# Side-chain swaps in a nanobody against a putative transposase

The target was a putative transposase from Cyanophyceae, possibly a single domain of it.

Target sequence: MAGVTKVKIEESAEELRELLKKQKTALGKERIQALYLLKIGQVRTIQDLAVVLGRGSATVQRWLKAYTELGIASLVSRKKQGCFIP

Starting nanobody, numbered sequentially along the chain: QVQLQESGGGLVQAGGSLTLSCAVSGLTFSLVAMGWFRQAPGKEREFVAAISWSGSRTYYTDSVKGRFTISRDNAKNTVFLQMNSLKPEDTAVYYCAAAPRLPERPEEWFSAVHYWGQGTQVTVSS

Predicted complex (target, then binder):
Amino acid sequence: MAGVTKVKIEESAEELRELLKKQKTALGKERIQALYLLKIGQVRTIQDLAVVLGRGSATVQRWLKAYTELGIASLVSRKKQGCFIP
Amino acid sequence: QVQLQESGGGLVQAGGSLTLSCAVSGLTFSLVAMGWFRQAPGKEREFVAAISWSGSRTYYTDSVKGRFTISRDNAKNTVFLQMNSLKPEDTAVYYCAAAPRLPERPEEWFSAVHYWGQGTQVTVSS
């Protein structure tokens, strides 16, 4: 019955705010904002997070899975010629 | 391909200092966590220090707190370990490590490492 996400977000709220300022695309901002809203406790479930962001739950789940496995770099906006985590 | 190359090891007398460097290529260095582990002969590789991608969070094993400082220069894709007040028990091969994130629990840090350097020997003589 629990819908509360167990994803642990290592970044501080301040780190996430600074990273939000640097995002160049709407998608990058949304993905970092997802982490921010969870970090500050504004939302606690994937379903509520998806509603707030106007995204499908499966999309938000994929973002959180990528973050858990590959860290913040997986969610940051990237230029095609920029460096990537492999 | 990812490469982590340590340098700066050597022989030093107790009480002395060394600075280890690790040059990183093949990663988006400014977005990954970095750390140092060490392995003495006959012992398991152990955590020494870690630094978050932004540099704002640093962590140290208890035995090195106050003596060692981890830092990073994201423009040079390099992580450093400044080692002061060295003791014979600091003798080990020191490994640079890269991870996508730093788990909250220290016991999970070893398993979070995705890439290791080849190691650099630090020998502290009495």
């Amino acid at each position: 019955m629990a819908g509360v996400t167990k994803v642990k977000i290592e970044e501080s709220a301040e780190e996430l705010r600074e990273l939000l300022k640097k995002q160049k695309t709407a998608l990058g901002k949304e993905r970092i904002q997802a982490l921010y809203l969870l970090k500050i406790g504004q939302v606690r479930t994937i379903q509520d997070l998806a509603v707030v962001l106007g995204r499908g739950s499966a999309t938000v789940q994929r973002w959180l899975k990528a973050y858990t496995e590959l860290g913040i770099a997986s969610l940051v906006s990237r230029k095609k010629q920029g460096c990537f985590i492999p | 391909q990812v490469q982590l190359q340590e340098s700066g090891g050597g022989l030093v007398q107790a009480g002395g200092s060394l600075t280890l460097s690790c040059a990183v290529s093949g990663l988006t260095f400014s977005l990954v966590a970095m750390g140092w582990f060490r392995q003495a002969p006959g012992k398991e590789r152990e955590f020494v220090a870690a630094i978050s991608w932004s540099g704002s969070r640093t962590y140290y094993t208890d035995s090195v707190k106050g003596r060692f400082t981890i830092s990073r220069d994201n423009a040079k894709n390099t992580v450093f370990l400044q080692m002061n007040s060295l003791k014979p028990e600091d003798t080990a091969v020191y490994y640079c490590a890269a991870a996508p994130r730093l788990p909250e629990r220290p016991e999970e840090w070893f398993s979070a490492v995705h890439y290791w350097g080849q190691g650099t020997q630090v020998t502290v003589s009495s």

All structures and outcomes here came from prediction, so they are presumably reasonable estimates but were never measured.

## Step 1: P106E

The P106E variant was predicted to engage the target about as strongly as the starting design did. Neither proline nor glutamate at this CDR3 position made a lasting target contact, although binder E104 came to lie against target K8. The starting design remained the running best.

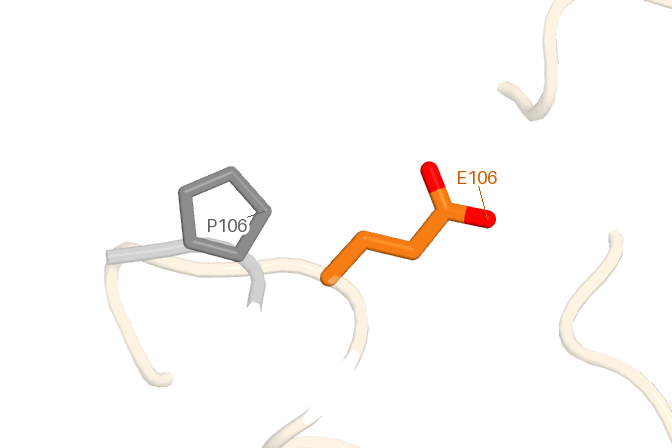
P106E, with the old side chain gray and the new one orange; target residues, blue in other close-ups, are too distant to be drawn. Here and below, any dashes link polar atoms that lie close in one sampled model; some don't hold up in repeat predictions, and the text doesn't count them.

## Step 2: L27V

In the L27V variant, modelled recognition was about equal to that of the running best. This CDR1 leucine had grazed target F84 and P86, whereas valine grazed target Q81 and C83. Binder R101 lost its hydrogen bond to the backbone of target K8 at no evident cost. The swap was not kept.

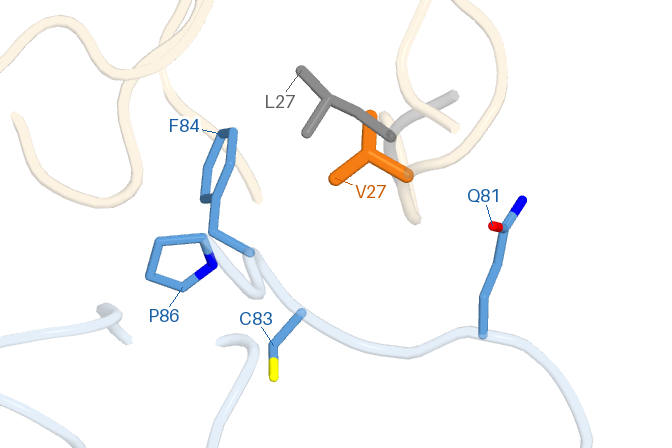
L27V with target Q81, C83, F84 and P86.

## Step 3: V32A/S52A/S54L

Next came V32A/S52A/S54L, which greatly worsened predicted binding. Binder V32, in CDR1, had rested on target I85. In CDR2, S52 had brushed target E15, while S54 had hydrogen-bonded to it, as a leucine side chain cannot. The variant could not be placed reliably and was discarded, with no single swap isolated as the cause.

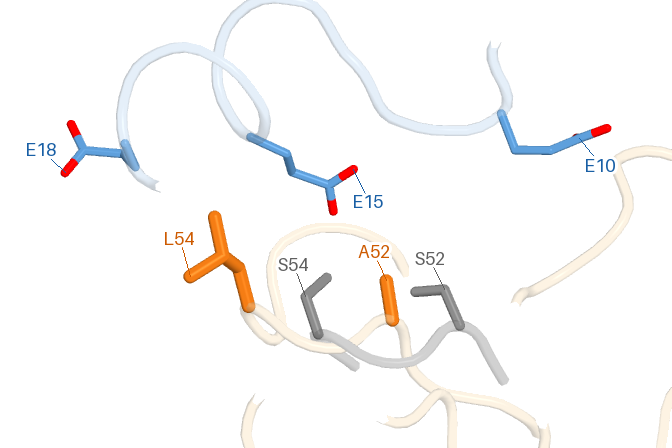
S54L and S52A with target E10, E15 and E18.

## Step 4: L31A

In this binder, L31A reduced computed binding and was dropped. The CDR1 leucine had lain against target A73 and V76, and with alanine no dependable binding geometry emerged. A methyl group was probably too short to cover this nonpolar patch.

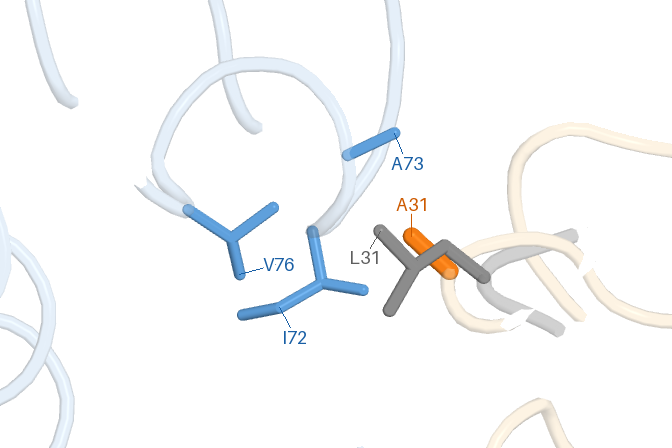
L31A with target I72, A73 and V76.

## Step 5: L31I/S52G/S56T

As for L31I/S52G/S56T, it was expected to bind far worse, and was set aside. The swaps altered the leucine on target A73 and V76, the serine beside target E15, and another CDR2 serine, S56, that hydrogen-bonded to E15. Branching near the backbone or glycine's flexibility may have disturbed the loops, but there was no trustworthy complex to inspect.

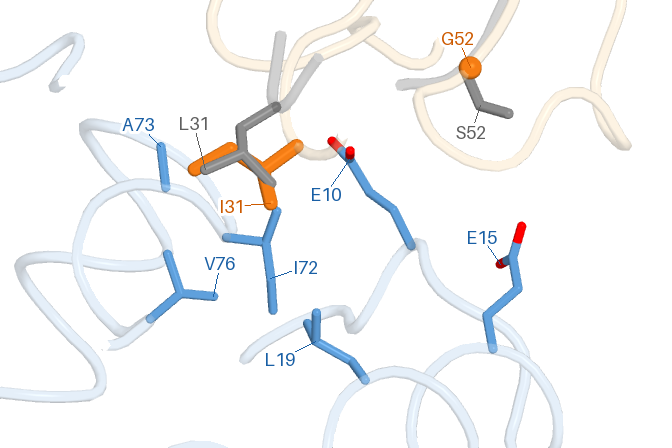
L31I and S52G with target E10, E15, L19, I72, A73 and V76.

## Step 6: R57K

Following R57K, the modelled complex was about equally stable. The CDR2 arginine had formed salt bridges with target E10 and E15. Lysine instead hydrogen-bonded to the E10 backbone, and the binder shifted on the target, which may have compensated for the lost pairings. Arginine was retained.

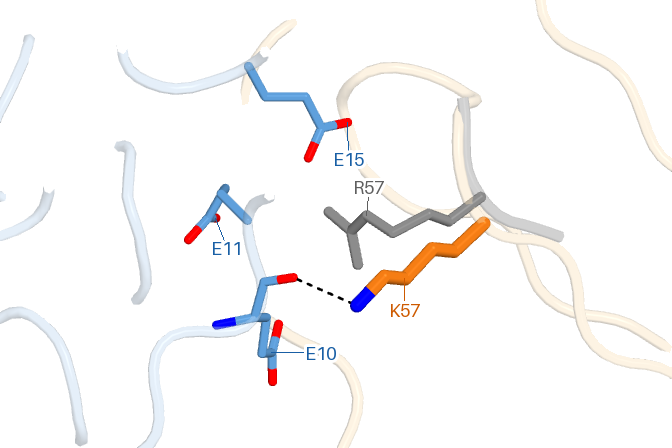
R57K with target E10, E11 and E15.

## Step 7: W53A

The W53A variant was predicted to engage the target far less strongly than the running best did. This CDR2 tryptophan had hydrogen-bonded to target E11 while pressing against E11, L19 and I72. An indole offers both a donor and a broad nonpolar face, and losing them probably explained why the variant found no convincing fit. Tryptophan stayed.

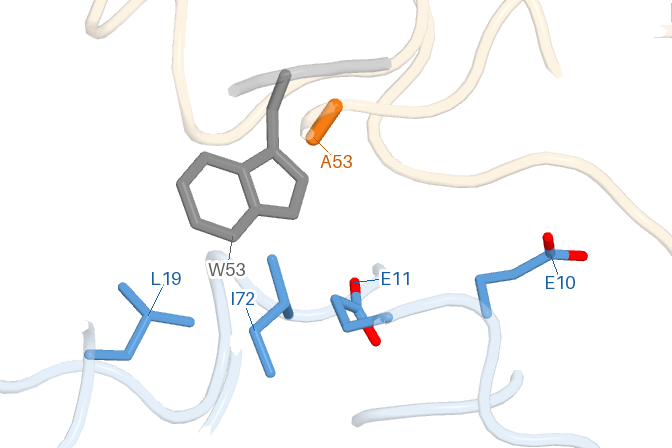
W53A with target E10, E11, L19 and I72.

## Step 8: A99I

In the A99I variant, computed recognition improved, making it the running best. Neither residue at this CDR3 position touched the target consistently. Nearby, binder L102 settled against target E10, while binder R101 lost its salt bridge to that glutamate. These contacts did not explain the gain, though isoleucine may have shaped the loop from within.

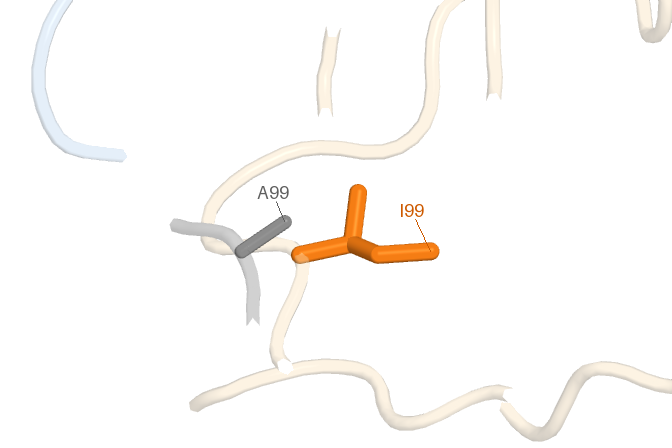
A99I, with no target residue near enough to be drawn.

## Step 9: L31I/E104W/H114Y

Then came L31I/E104W/H114Y, which sharply worsened predicted binding and was rejected. Binder L31 had covered target I72, A73 and V76, whereas E104 and H114 in CDR3 had only skimmed target K8 and E69, respectively. The variant's placement was uncertain. L31I had also featured in the large loss of step 5, which cast suspicion on it without isolating its effect.

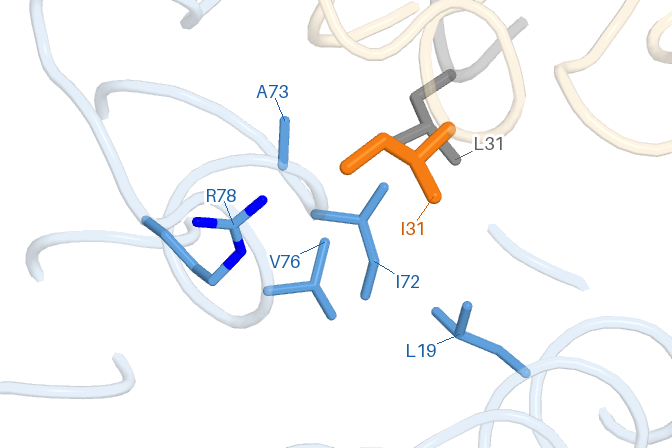
L31I with target L19, I72, A73, V76 and R78.

## Step 10: S54D

In this binder, S54D greatly reduced modelled binding and was not kept. Serine had fitted against target E15 and hydrogen-bonded to it, while aspartate gave no reliable complex. The site probably needed a small hydroxyl donor, and placing a negative charge beside the glutamate may have added to the mismatch.

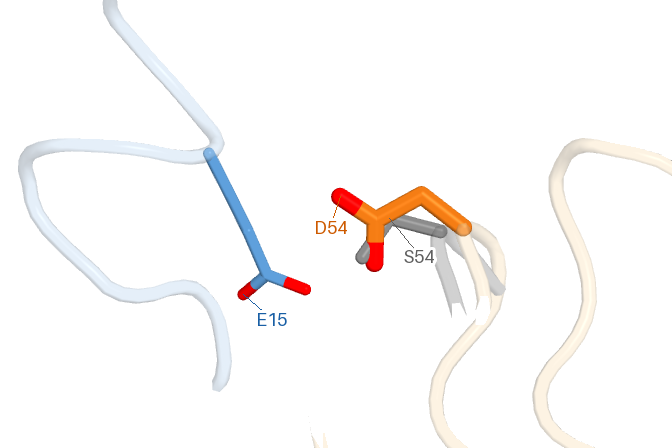
S54D, laid onto the earlier design's pose, with target E15.

## Step 11: T28E

As for T28E, it was expected to bind about the same. The CDR1 threonine had leaned on target R78 and hydrogen-bonded to it; glutamate kept the packing and formed a salt bridge. Exchanging one polar interaction for another apparently gained little, and the running best was unchanged.

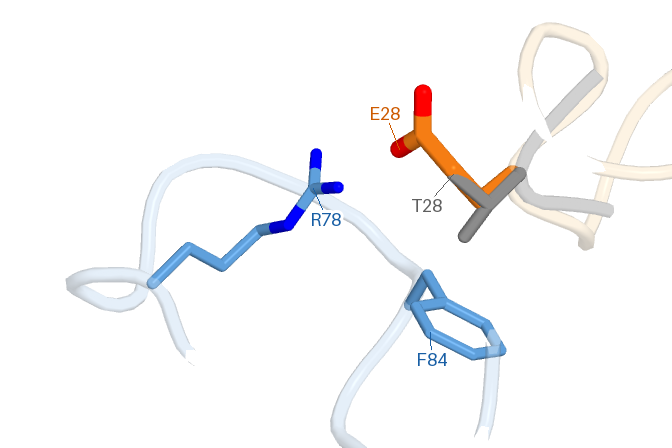
T28E with target R78 and F84.

## Step 12: S52N

Following S52N, the predicted complex was less stable. Serine had only brushed target E10 and E15. Asparagine hydrogen-bonded to E15, and binder R101 gained contact with target G71. However, binder R57 and L102 lost their packing against target E10, and R57 its salt bridge there. The larger side chain may have displaced its neighbours, and the swap was dropped.

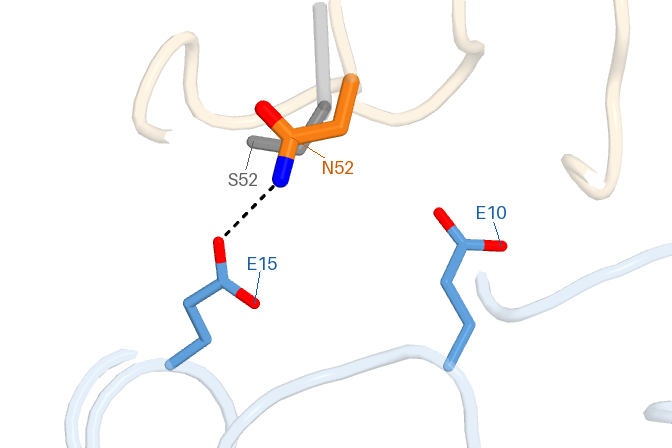
S52N with target E10 and E15.

## Step 13: S52T

The S52T variant was computed to engage the target less strongly than the running best did. Of target E10 and E15, threonine grazed only E15. Binder R57 again let go of E10, while binder R101 paired with E10 but lost its hydrogen bond to the backbone of target T68. Like asparagine, threonine seemed too bulky here, and serine stayed.

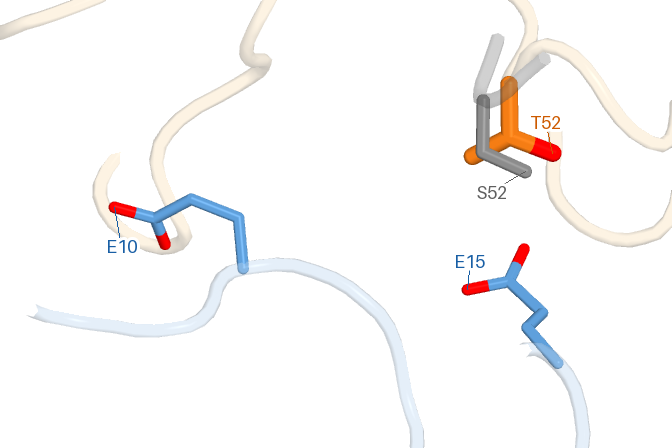
S52T with target E10 and E15.

## Step 14: S54N

In the S54N variant, predicted recognition was far poorer than in the running best. Serine's close, hydrogen-bonded fit against target E15 gave way to no credible arrangement, and the swap was discarded. Because asparagine is neutral and can donate hydrogen bonds, charge alone could not explain the losses at this position. Size and geometry seemed the likelier constraint.

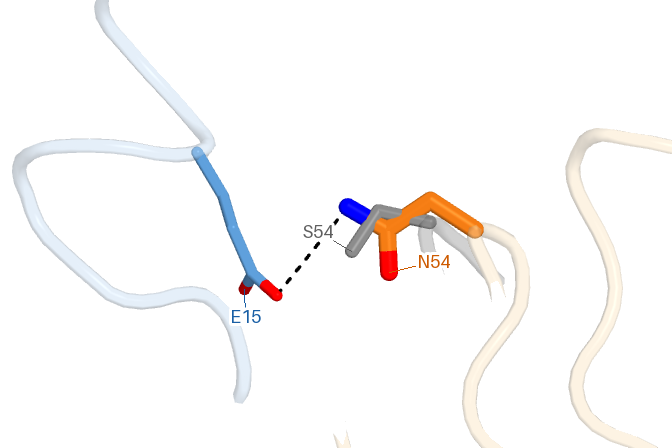
S54N with target E15.

## Step 15: T28E/A33D/E104S

Next came T28E/A33D/E104S, which improved modelled binding and became the running best. Where binder E104 had merely skimmed target K8, serine hydrogen-bonded to K8 and, through its backbone, to target E10. In CDR1, T28 had held target R78 and A33 had grazed E10, but neither replacement made a persistent contact.

Binder R101 took over from R57 in packing and pairing with target E10, and binder L102 lost its backbone hydrogen bond there. The new contacts were consistent with a contribution from E104S, but the gain could be credited only to the combination.

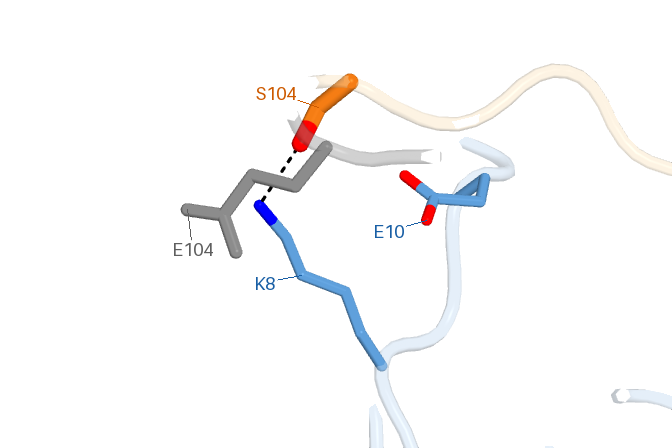
E104S with target K8 and E10.

## Step 16: L102R

In this binder, L102R reduced predicted binding and was not kept. The CDR3 leucine had by then only grazed target E10, whereas arginine lay against it and formed a salt bridge with target E15. Meanwhile, binder S52 and R57 lost their bonds to E15, and binder W53 its hydrogen bond to target E11. Arginine apparently competed for a glutamate that CDR2 already served.

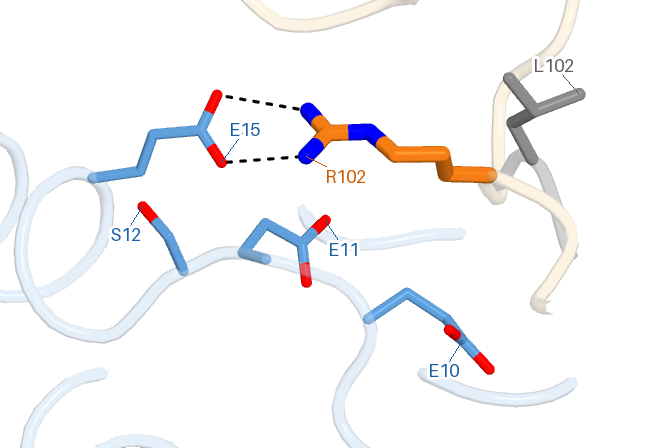
L102R with target E10, E11, S12 and E15.

## Step 17: P103S

As for P103S, it was expected to bind better, and was carried forward. Proline and serine at this CDR3 position both made only glancing contact with target E10. Binder R101 gained a hydrogen bond to the backbone of target K8, perhaps because removing the proline ring let the loop adjust. The gain came despite like charges drawing close: binder R105 to target K8, and binder E108 to target E10.

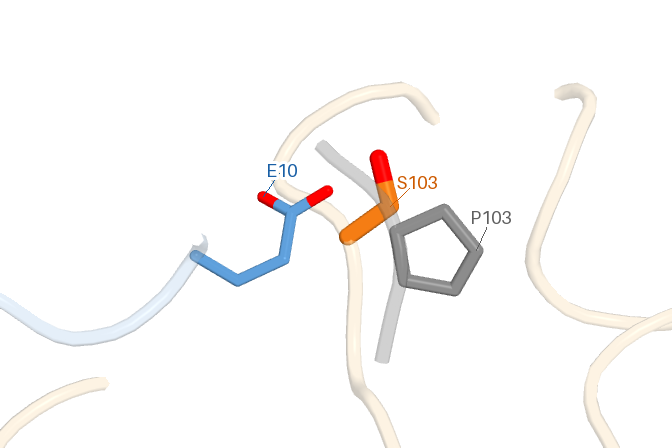
P103S with target E10.

## The design carrying T28E/A33D/A99I/P103S/E104S

The overall best combined the swaps of steps 8, 15 and 17. It was predicted to bind far better than the starting nanobody, with a confidently modelled interface.

Final sequence: QVQLQESGGGLVQAGGSLTLSCAVSGLEFSLVDMGWFRQAPGKEREFVAAISWSGSRTYYTDSVKGRFTISRDNAKNTVFLQMNSLKPEDTAVYYCAAIPRLSSRPEEWFSAVHYWGQGTQVTVSS

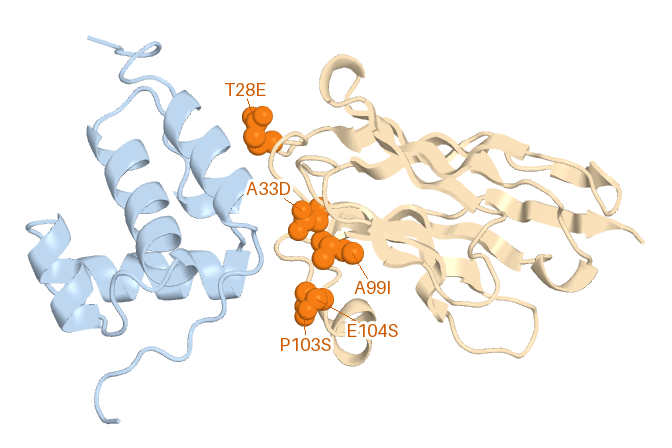
The whole final complex, with the target pale blue, the binder pale orange and the side chains that differ from the start as orange spheres.

## What the target wanted from a binder

The predictions favored nonpolar anchors in CDR1 and CDR2: leucine at binder position 31 against target L19, A73 and V76, and tryptophan at 53 against target L19 and I72, hydrogen-bonded to target E11. Alanine served at neither position.

Around target E15 they favored small hydroxyl donors, binder S52, S54 and S56, although S56 was never changed alone. Binder R57 added a salt bridge, and lysine was tolerated there.

In CDR3, binder P100 rested on target L70, while binder R101 paired with target E10 and hydrogen-bonded to the backbones of target K8 and T68. The predictions favored flanking this pair with isoleucine at 99 and serine at 103, plus serine at 104 in company with T28E/A33D. Binder E28 paired with target R78 in the final model, though that swap alone had been neutral.

The changes to avoid, by these predictions, were trimming the anchors, enlarging binder positions 52 or 54, and adding a contact to target E15 at the expense of those already in place around it.